# A Minibinder Helix on Carbon Monoxide Dehydrogenase Subunit G

The target is carbon monoxide dehydrogenase subunit G from Albimonas, possibly one domain of it.

Target sequence: MEHHHKTDRVERWLDLPVPAAEVWALIGDFFRLDLWHPGVESSEKVELEGELYRHVRAKGGATFLEKLEEQGDRLQRYSIAESGLPVENYLATLTCFDREEPGATGCRVYWSASFDSESPKADEIIAGIFESGLRGLRERFGG

Starting binder, 77 residues: VEEKESSEFLQLRASVLLFAARALKKIKKSKKINEEYRKYKKKIGKKFEKGDKKEQVKLLKEFRKAVSKFLEEVLEQ

A model of the two together, with the target as the first chain:
């Protein structure tokens, strides 16, 4: 079976008419995904073995234990330690930056993940998660 | 609107899930043991979803013990 054309990466972005700082004040707290992602019922910080995680419960009951890999200014990277998703080696990045193109105003939120999977359903599931979160931001900040 | 889970419950659940995820990497090396593990995990997961917090704590502890036994079985082969 040829696996090269299976997607190992999902990426989505959204332009918003406000400064990046304003959006990041909401989405930059890795541990409180529930504050902005409409599909999340709860999100709670857990420390295990000196590392920081969020335990996320989605509406519908699915859960995710996600490890914070990097927290920067307007950037966070994270991996999945445990979930029901059919993915391995998942690494995601959420970032937000002010748009600097001539004539542009506001910011761009960028959300991407790389992972190994033999299932096209993995791509659809991850894309849906990102799209749902970004739609929530559009509703909140006007996009 | 949902009540926050206690710090102790969150810590227990996350610790058990992380332990199980690591053990699974070795359990997968045996097709037979992995099949038994997956059947067990599905069964206990259904009981977990229906239980109150007291039952869920009990089931998490049982699950950890069971994962340890699956891991020992694989490592002895």

Nobody has measured binding here; the structures and the effects of each swap are all computed by a model that predicts structures.

## Helix 1 beside target E47 and L48

What happens when Q11, on the binder's first helix, becomes phenylalanine (Q11F)?

Predicted affinity decreases sharply, and the starting design remains the current lead. In that design, the side chain of Q11 hydrogen-bonds to the backbone of target E47. With F11 the model no longer places the binder on the target with any confidence. A likely reason is that phenylalanine's side chain, large and nonpolar, cannot make a hydrogen bond.

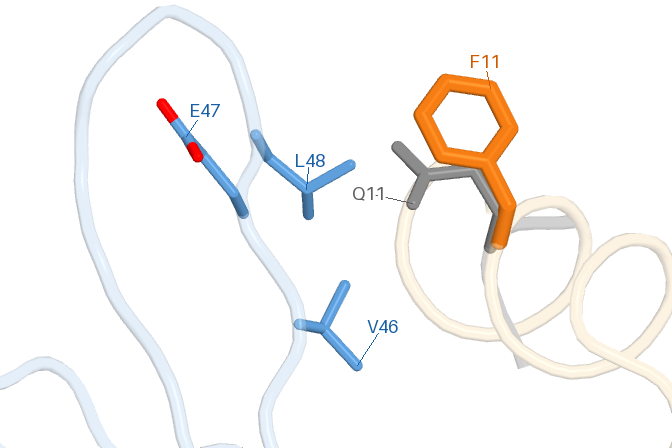
Q11F in close-up, with the old side chain gray, the new one orange and target residues V46, E47 and L48 blue. Throughout, dashed lines are the polar contacts of just the one model drawn; only those that persist from model to model count as bonds in the text.

Two neighboring leucines on helix 1 change together, L17A and L18Q. How does the pair fare?

This trial also brings a large decrease in predicted affinity, so the current lead stands. L17 had rested against target E82, and L18 against target L48. Neither replacement has a trustworthy position, because the modelled complex itself becomes uncertain. Glutamine's polar end probably suits the greasy side chain of L48 less well than leucine does, but the trial cannot say which swap does the damage.

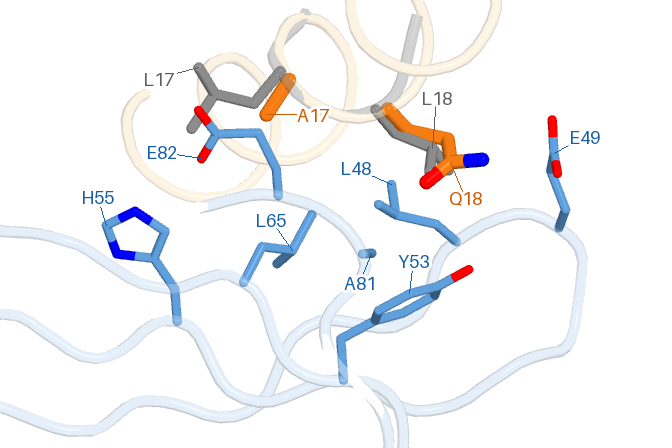
L17A and L18Q, laid onto the earlier design's pose, with target residues L48, E49, Y53, H55, L65, A81 and E82.

Suppose three helix 1 positions change at once: Q11N, S15K and R22E. Does the binder keep its hold?

It does not: predicted affinity drops by a large margin, and nothing is carried forward. Before the swaps, Q11 bonds to the backbone of target E47, S15 only grazes target L48, and R22 forms a salt bridge with target E49. Afterwards the model finds no dependable arrangement. R22E reverses a charge opposite an acidic residue, which plausibly turns attraction into repulsion, though the three swaps are not separated.

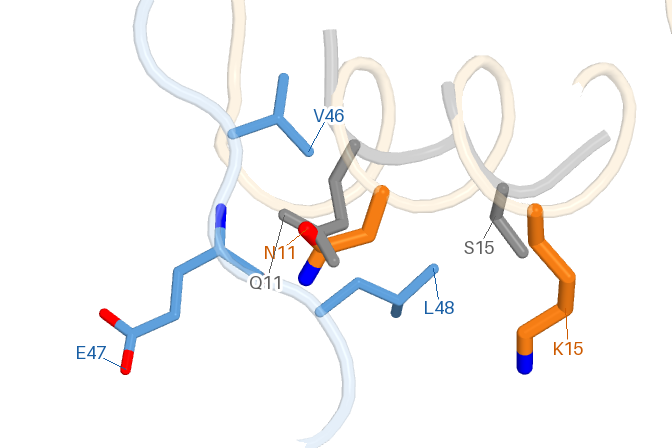
Q11N and S15K in close-up, with target residues V46, E47 and L48.

## Helix 1 across target H55, L65 and L48

Now R13K, A14G and R22L are made together on helix 1. What is the effect?

Predicted affinity again decreases greatly, leaving the starting design as the current lead. There, R13 hydrogen-bonds to target H55 and lies against it, while also sitting near the like-charged R57 of the target. A14 nestles among target V46, L48 and L65, and R22 pairs with target E49. The model cannot settle the triple variant on the target. One plausible contributor is R22L, since leucine carries no charge to pair with E49.

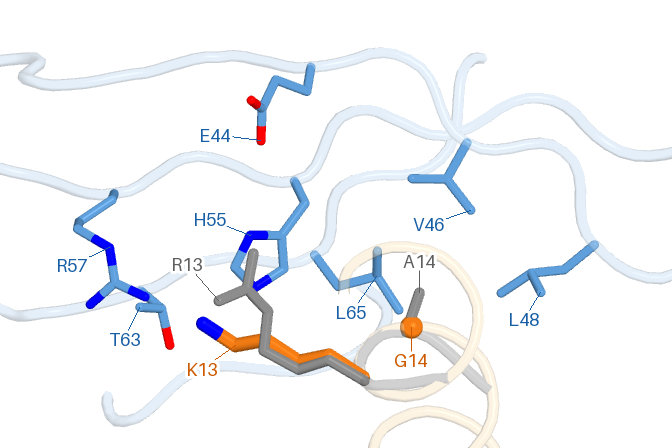
R13K and A14G, laid onto the earlier design's pose, with target residues E44, V46, L48, H55, R57, T63 and L65.

L18M is a gentler-looking swap, one nonpolar side chain for another. Is it tolerated?

By the model's account, no: predicted affinity decreases sharply, and L18 stays. That leucine sits against target L48, and with M18 the placement of the whole binder becomes unreliable. Methionine is also nonpolar and close in size, so the contacts do not really explain so large a loss. Leucine's branched shape may matter, but that is only an inference.

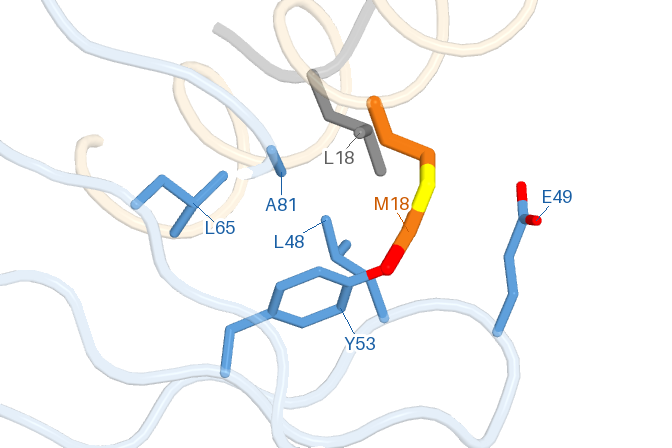
L18M in close-up, with target residues L48, E49, Y53, L65 and A81.

What if A14K, L18F and R22E are combined?

The outcome is another steep fall in predicted affinity, and the current lead is unchanged. A14 had fitted against target V46, L48 and L65, L18 against L48, and R22 had bridged to target E49. None of the three new residues has a reliable modelled position. At position 14, a long, charged lysine is probably a poor guest among nonpolar neighbors, yet the other two swaps could be equally to blame.

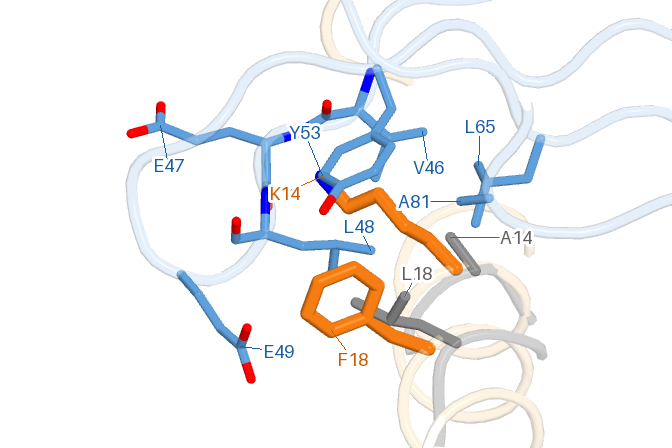
A14K and L18F, laid onto the earlier design's pose, with target residues V46, E47, L48, E49, Y53, L65 and A81.

R13K has appeared once in company. What does it do alone?

Alone, it increases predicted affinity, and the variant with K13 becomes the current lead. The contacts do not account for the gain: R13's hydrogen bond to target H55 and its packing there both disappear, while K13 remains near the like-charged R57. The result does suggest that the earlier trio containing R13K suffered from A14G, R22L or both.

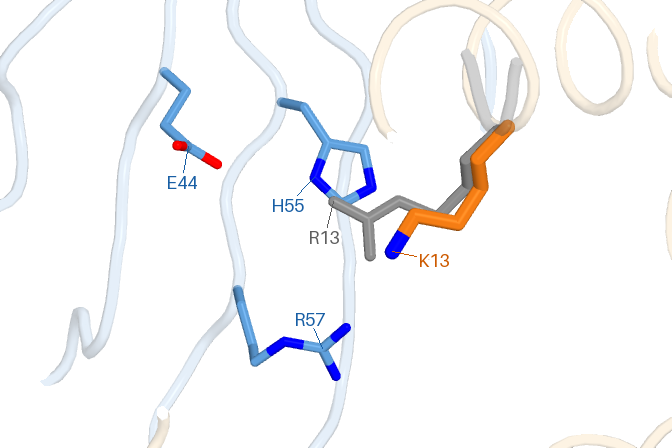
R13K in close-up, with target residues E44, H55 and R57.

## Position 11 and the N-terminal loop

Serine is polar, like glutamine, but much shorter. Can Q11S replace the original?

Predicted affinity decreases strongly, so Q11 is kept. Its side chain had held the backbone of target E47 through a hydrogen bond, and with S11 the model loses its grip on how the two proteins meet. Serine can hydrogen-bond too, so the likely problem is reach: polarity without length does not seem to be enough.

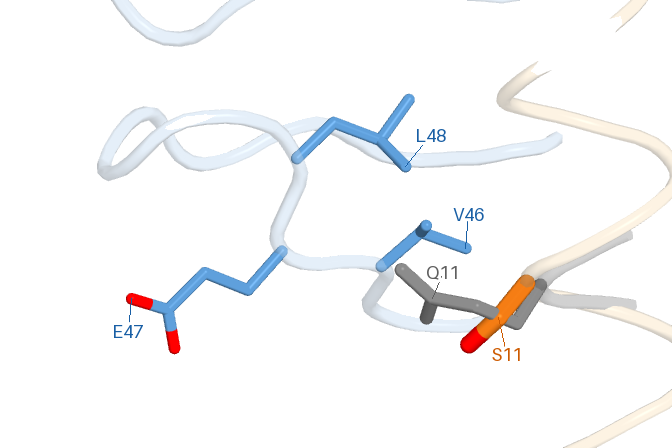
Q11S in close-up, with target residues V46, E47 and L48.

Ahead of helix 1 lies a loop with two acidic residues. What follows from E2K and E5M together?

Predicted affinity increases, and both swaps join K13 in the current lead. E2 had sat near target E41, and E5 near target E44, negative beside negative in each case, although E5 also made a salt bridge with target R57. Now K2 lies along E41 and M5 rests against target H55. Relief from repulsion probably outweighs the lost salt bridge, but the trial does not divide the credit between the two.

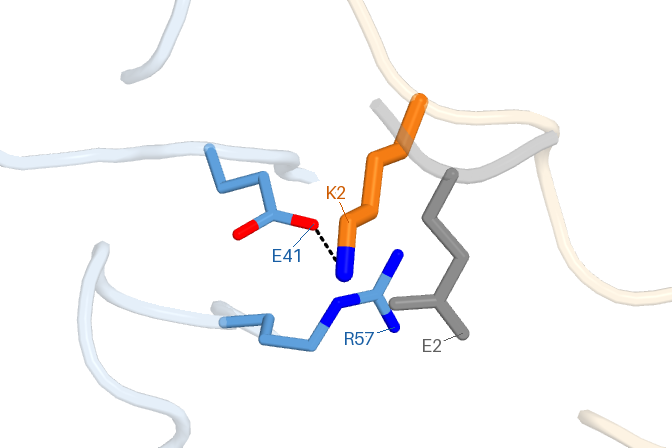
E2K in close-up, with target residues E41 and R57.

## Position 13 and the far end of helix 3

K13 came in with an earlier swap. What if it gives way to isoleucine, K13I?

Predicted affinity decreases plainly, though not drastically, and K13 stays. The lysine had only light contact with target H55 and T63, and I13 has no lasting contact at all. Elsewhere, the binder's own E49 gains a salt bridge with target R57, which does not rescue the design. Isoleucine's lack of charge may be part of the reason, but such slight contacts explain the loss only partly.

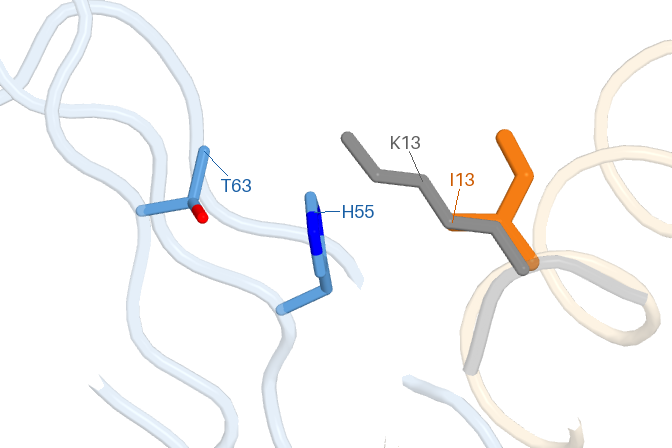
K13I in close-up, with target residues H55 and T63.

E76 is at the end of helix 3, next to the binder's last residue. Does E76S matter?

Hardly: predicted affinity stays about the same, and the swap is not carried forward. Neither E76 nor S76 keeps any steady contact with the target. A residue that stands clear of the interface can plausibly change from charged to small and polar with little consequence.

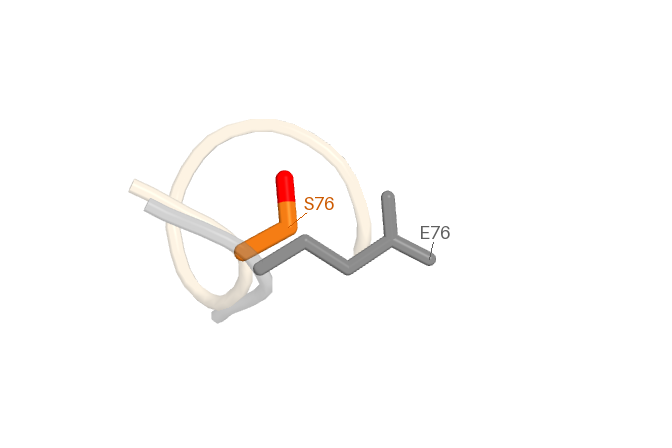
E76S in close-up, with no target residue near enough to be drawn.

## The length of helix 1

L17Q, L18M and A21G alter three helix 1 positions in one trial. Where does that leave the binder?

It leaves it much weaker by prediction, with a large decrease in affinity, and the current lead holds. L17 and A21 had both lain against target E82, and L18 against target L48. The variant has no dependable placement on the target. L18M alone had already been enough to cause a similar collapse in an earlier lead, so it may be enough here too; what L17Q and A21G add remains unknown.

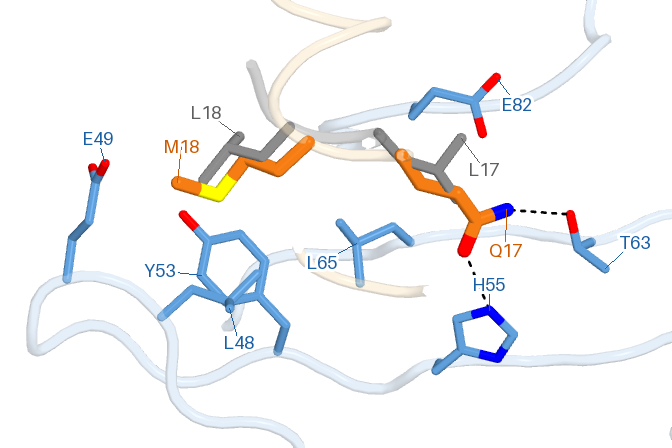
L17Q and L18M in close-up, with target residues L48, E49, Y53, H55, T63, L65 and E82.

What if the loop and the start of helix 1 change together, through M5Y, L10N and K13L?

Predicted affinity falls far below that of the current lead, which is retained. M5 had leaned on target H55, L10 had covered target E44, V46 and H55, and K13 had lightly met H55 and T63. The model offers no secure pose for the replacements. L10N puts a polar side chain where a nonpolar one had met V46, a plausible cost, though the trial cannot isolate it.

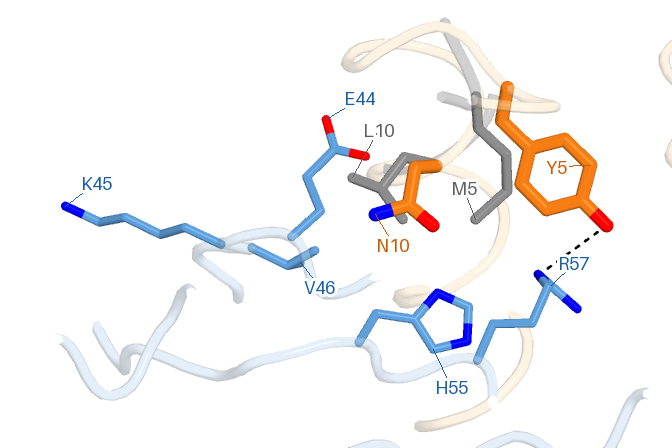
M5Y and L10N in close-up, with target residues E44, K45, V46, H55 and R57.

Two of the next three swaps bring in large aromatic side chains: K13Q, S15W and L17Y. Is there room for them?

Perhaps not, for predicted affinity decreases sharply and none of the three is adopted. K13 had touched target H55 and T63 lightly, S15 had just met target L48, and L17 had rested on target E82. All of that becomes uncertain in the variant. Tryptophan is far bulkier than serine, so crowding near L48 is a reasonable suspicion, but not a demonstrated cause.

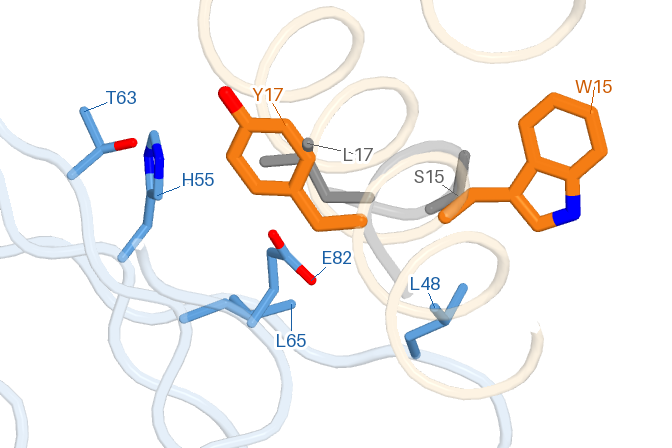
S15W and L17Y in close-up, with target residues L48, H55, T63, L65 and E82.

Q11I, L17V and R22M swap in three nonpolar side chains. Do they hold the target?

Predicted affinity decreases heavily, and the current lead continues. The change affects Q11's hydrogen bond to the backbone of target E47, L17's contact with target E82 and R22's salt bridge with target E49; the model no longer places any of these positions with confidence. Isoleucine, like phenylalanine, has no side-chain group to hydrogen-bond with E47, which may contribute alongside the other two swaps.

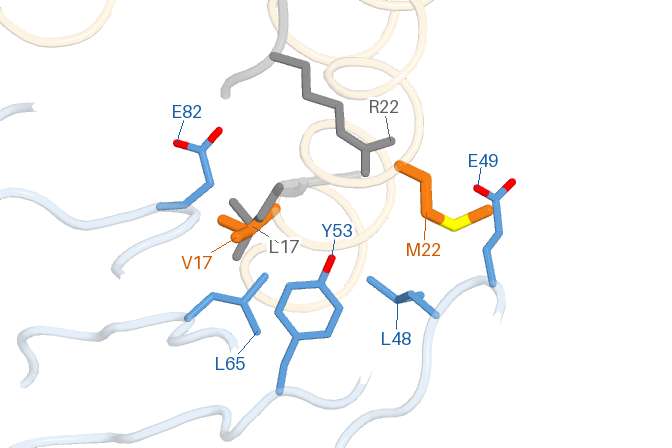
L17V and R22M in close-up, with target residues L48, E49, Y53, L65 and E82.

## Away from the target, on all three helices

F9L, I33L and F70M fall on helices 1, 2 and 3, one on each. Can residues that do not touch the target still matter?

Here they seem to: predicted affinity increases, and all three swaps enter the current lead. None of the positions has steady target contact before or after. The changes appear elsewhere, as K13 now hydrogen-bonds to target H55 and lies against it, and binder E49 forms a salt bridge with target R57. The swaps may subtly adjust how the helices present those residues, but the contacts do not prove it or show which swap counts.

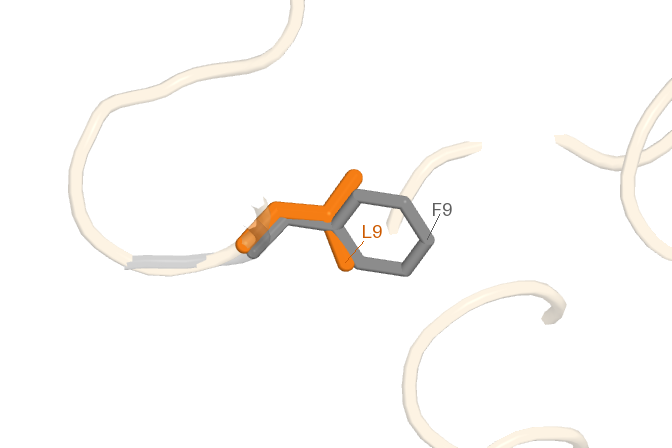
F9L in close-up, with no target residue near enough to be drawn.

## Helix 1 together with the loop and helix 2

K13E places a negative charge near target R57, while L18G removes a side chain. What is the net result?

A large decrease in predicted affinity, so K13 and L18 are kept. E13 does gain a salt bridge with R57 and still rests against target H55, but K13's hydrogen bond to H55 is gone. G18 merely skims target L48 and L65. The binder also shifts: L10 leaves target E44, V46 and H55, while L17 reaches H55, A21 reaches target A81, and L24 reaches target E82. Glycine, with no side chain to cover L48, may help loosen the fit.

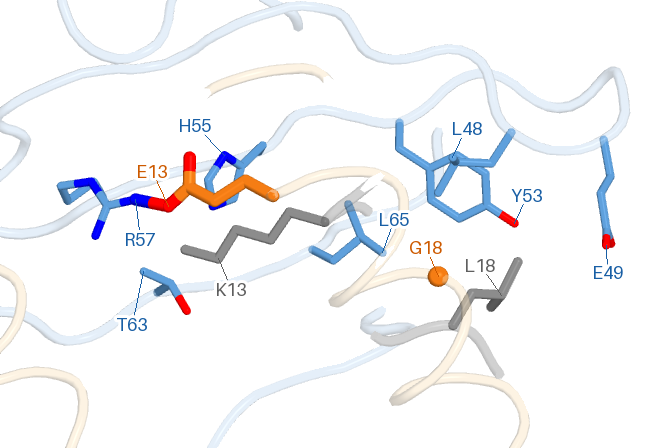
K13E and L18G in close-up, with target residues L48, E49, Y53, H55, R57, T63 and L65.

L10H, L18W and K28Y span much of helix 1. How do they perform?

Predicted affinity decreases by a wide margin, and the current lead stays as it was. L10 had spread over target E44, V46 and H55, L18 had met target L48, and K28 had bridged to target E88. With all three replaced, no pose is convincing. Tyrosine lacks lysine's positive charge and so cannot keep the bridge to E88, one likely loss among several possible ones.

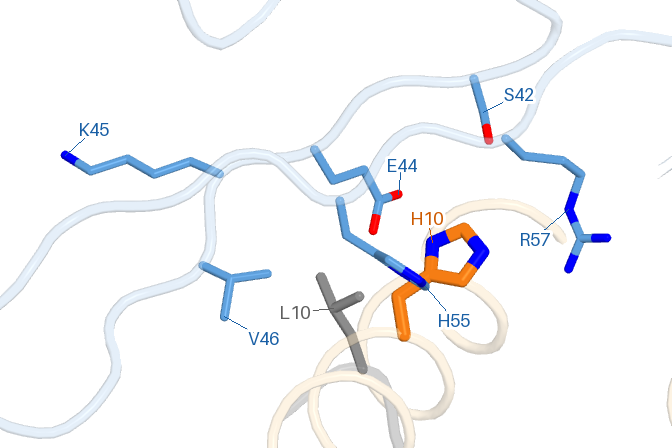
L10H in close-up, with target residues S42, E44, K45, V46, H55 and R57.

Finally, K4E in the loop, S15I on helix 1 and E49P on helix 2 are tried together. Does the interface survive?

Not in its earlier form: predicted affinity decreases sharply, and the swaps are dropped. K4 loses its contact with target E44, and P49 loses the salt bridge that binder E49 made with target R57, as expected of an uncharged residue. I15 still only skims target L48. The pose moves, costing L10 its contacts with V46 and H55, and Q11 its bond to E47. New contacts, K13 with E44 and L17 with H55 and L65, do not make up for this.

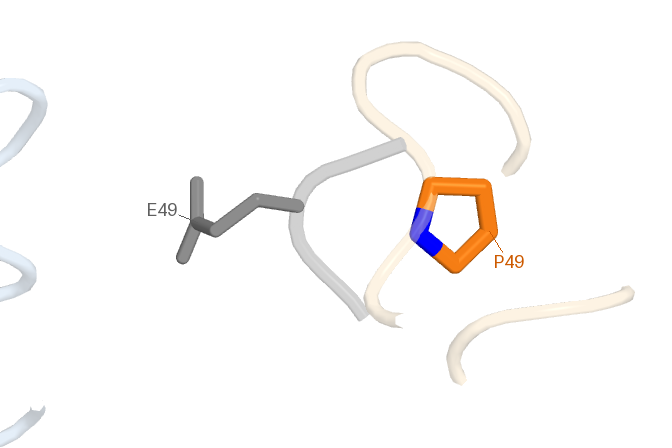
E49P in close-up, the old binder laid onto the new pose, with no target residue near enough to be drawn.

The overall best is therefore the design carrying E2K, E5M, F9L, R13K, I33L and F70M, with predicted affinity far above the start.

Final design: VKEKMSSELLQLKASVLLFAARALKKIKKSKKLNEEYRKYKKKIGKKFEKGDKKEQVKLLKEFRKAVSKMLEEVLEQ

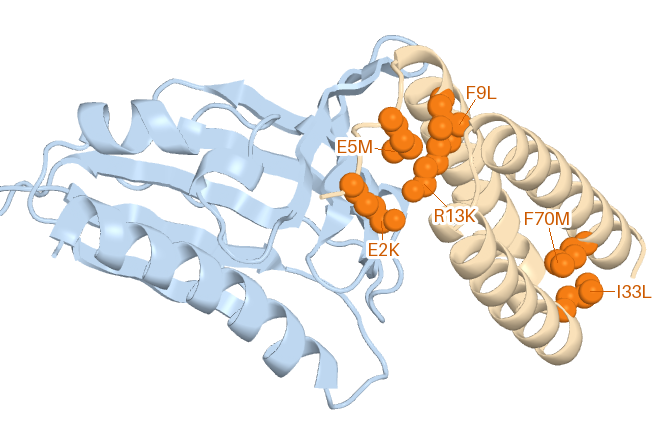
The whole final complex, target pale blue and binder pale orange, with side chains that differ from the start as orange spheres.

## What this target wants from a binder

The predictions favor a helix that combines nonpolar packing with well-placed charge. Position 11 wants glutamine, whose side chain holds the backbone of target E47. Phenylalanine and serine each fail alone, while asparagine and isoleucine fail in company. Position 18 wants leucine against target L48; even methionine alone is costly.

Position 13 favors lysine near target H55. It improves on arginine and beats isoleucine in single swaps, while leucine, glutamine and glutamate appear only in losing combinations.

The target's many glutamates appear to reward positive charge. R22, K28 and K41 form salt bridges with target E49, E88 and E82 in the final model, and replacing the two acidic loop residues at 2 and 5 helps as a pair. Negative charge still has a place opposite target R57, where binder E49 sits.

L10, A14, L17 and A21 supply small or nonpolar contacts. Their replacements fail only alongside other swaps, so keeping them is prudent rather than proven, and the same holds for K4, R22, K28 and E49. What to avoid, on this evidence, is losing the side-chain bond at 11, altering the leucine at 18, or adding negative charge near the target's glutamates. Residues away from the interface deserve attention too: one such swap changes little, while a set of three helps.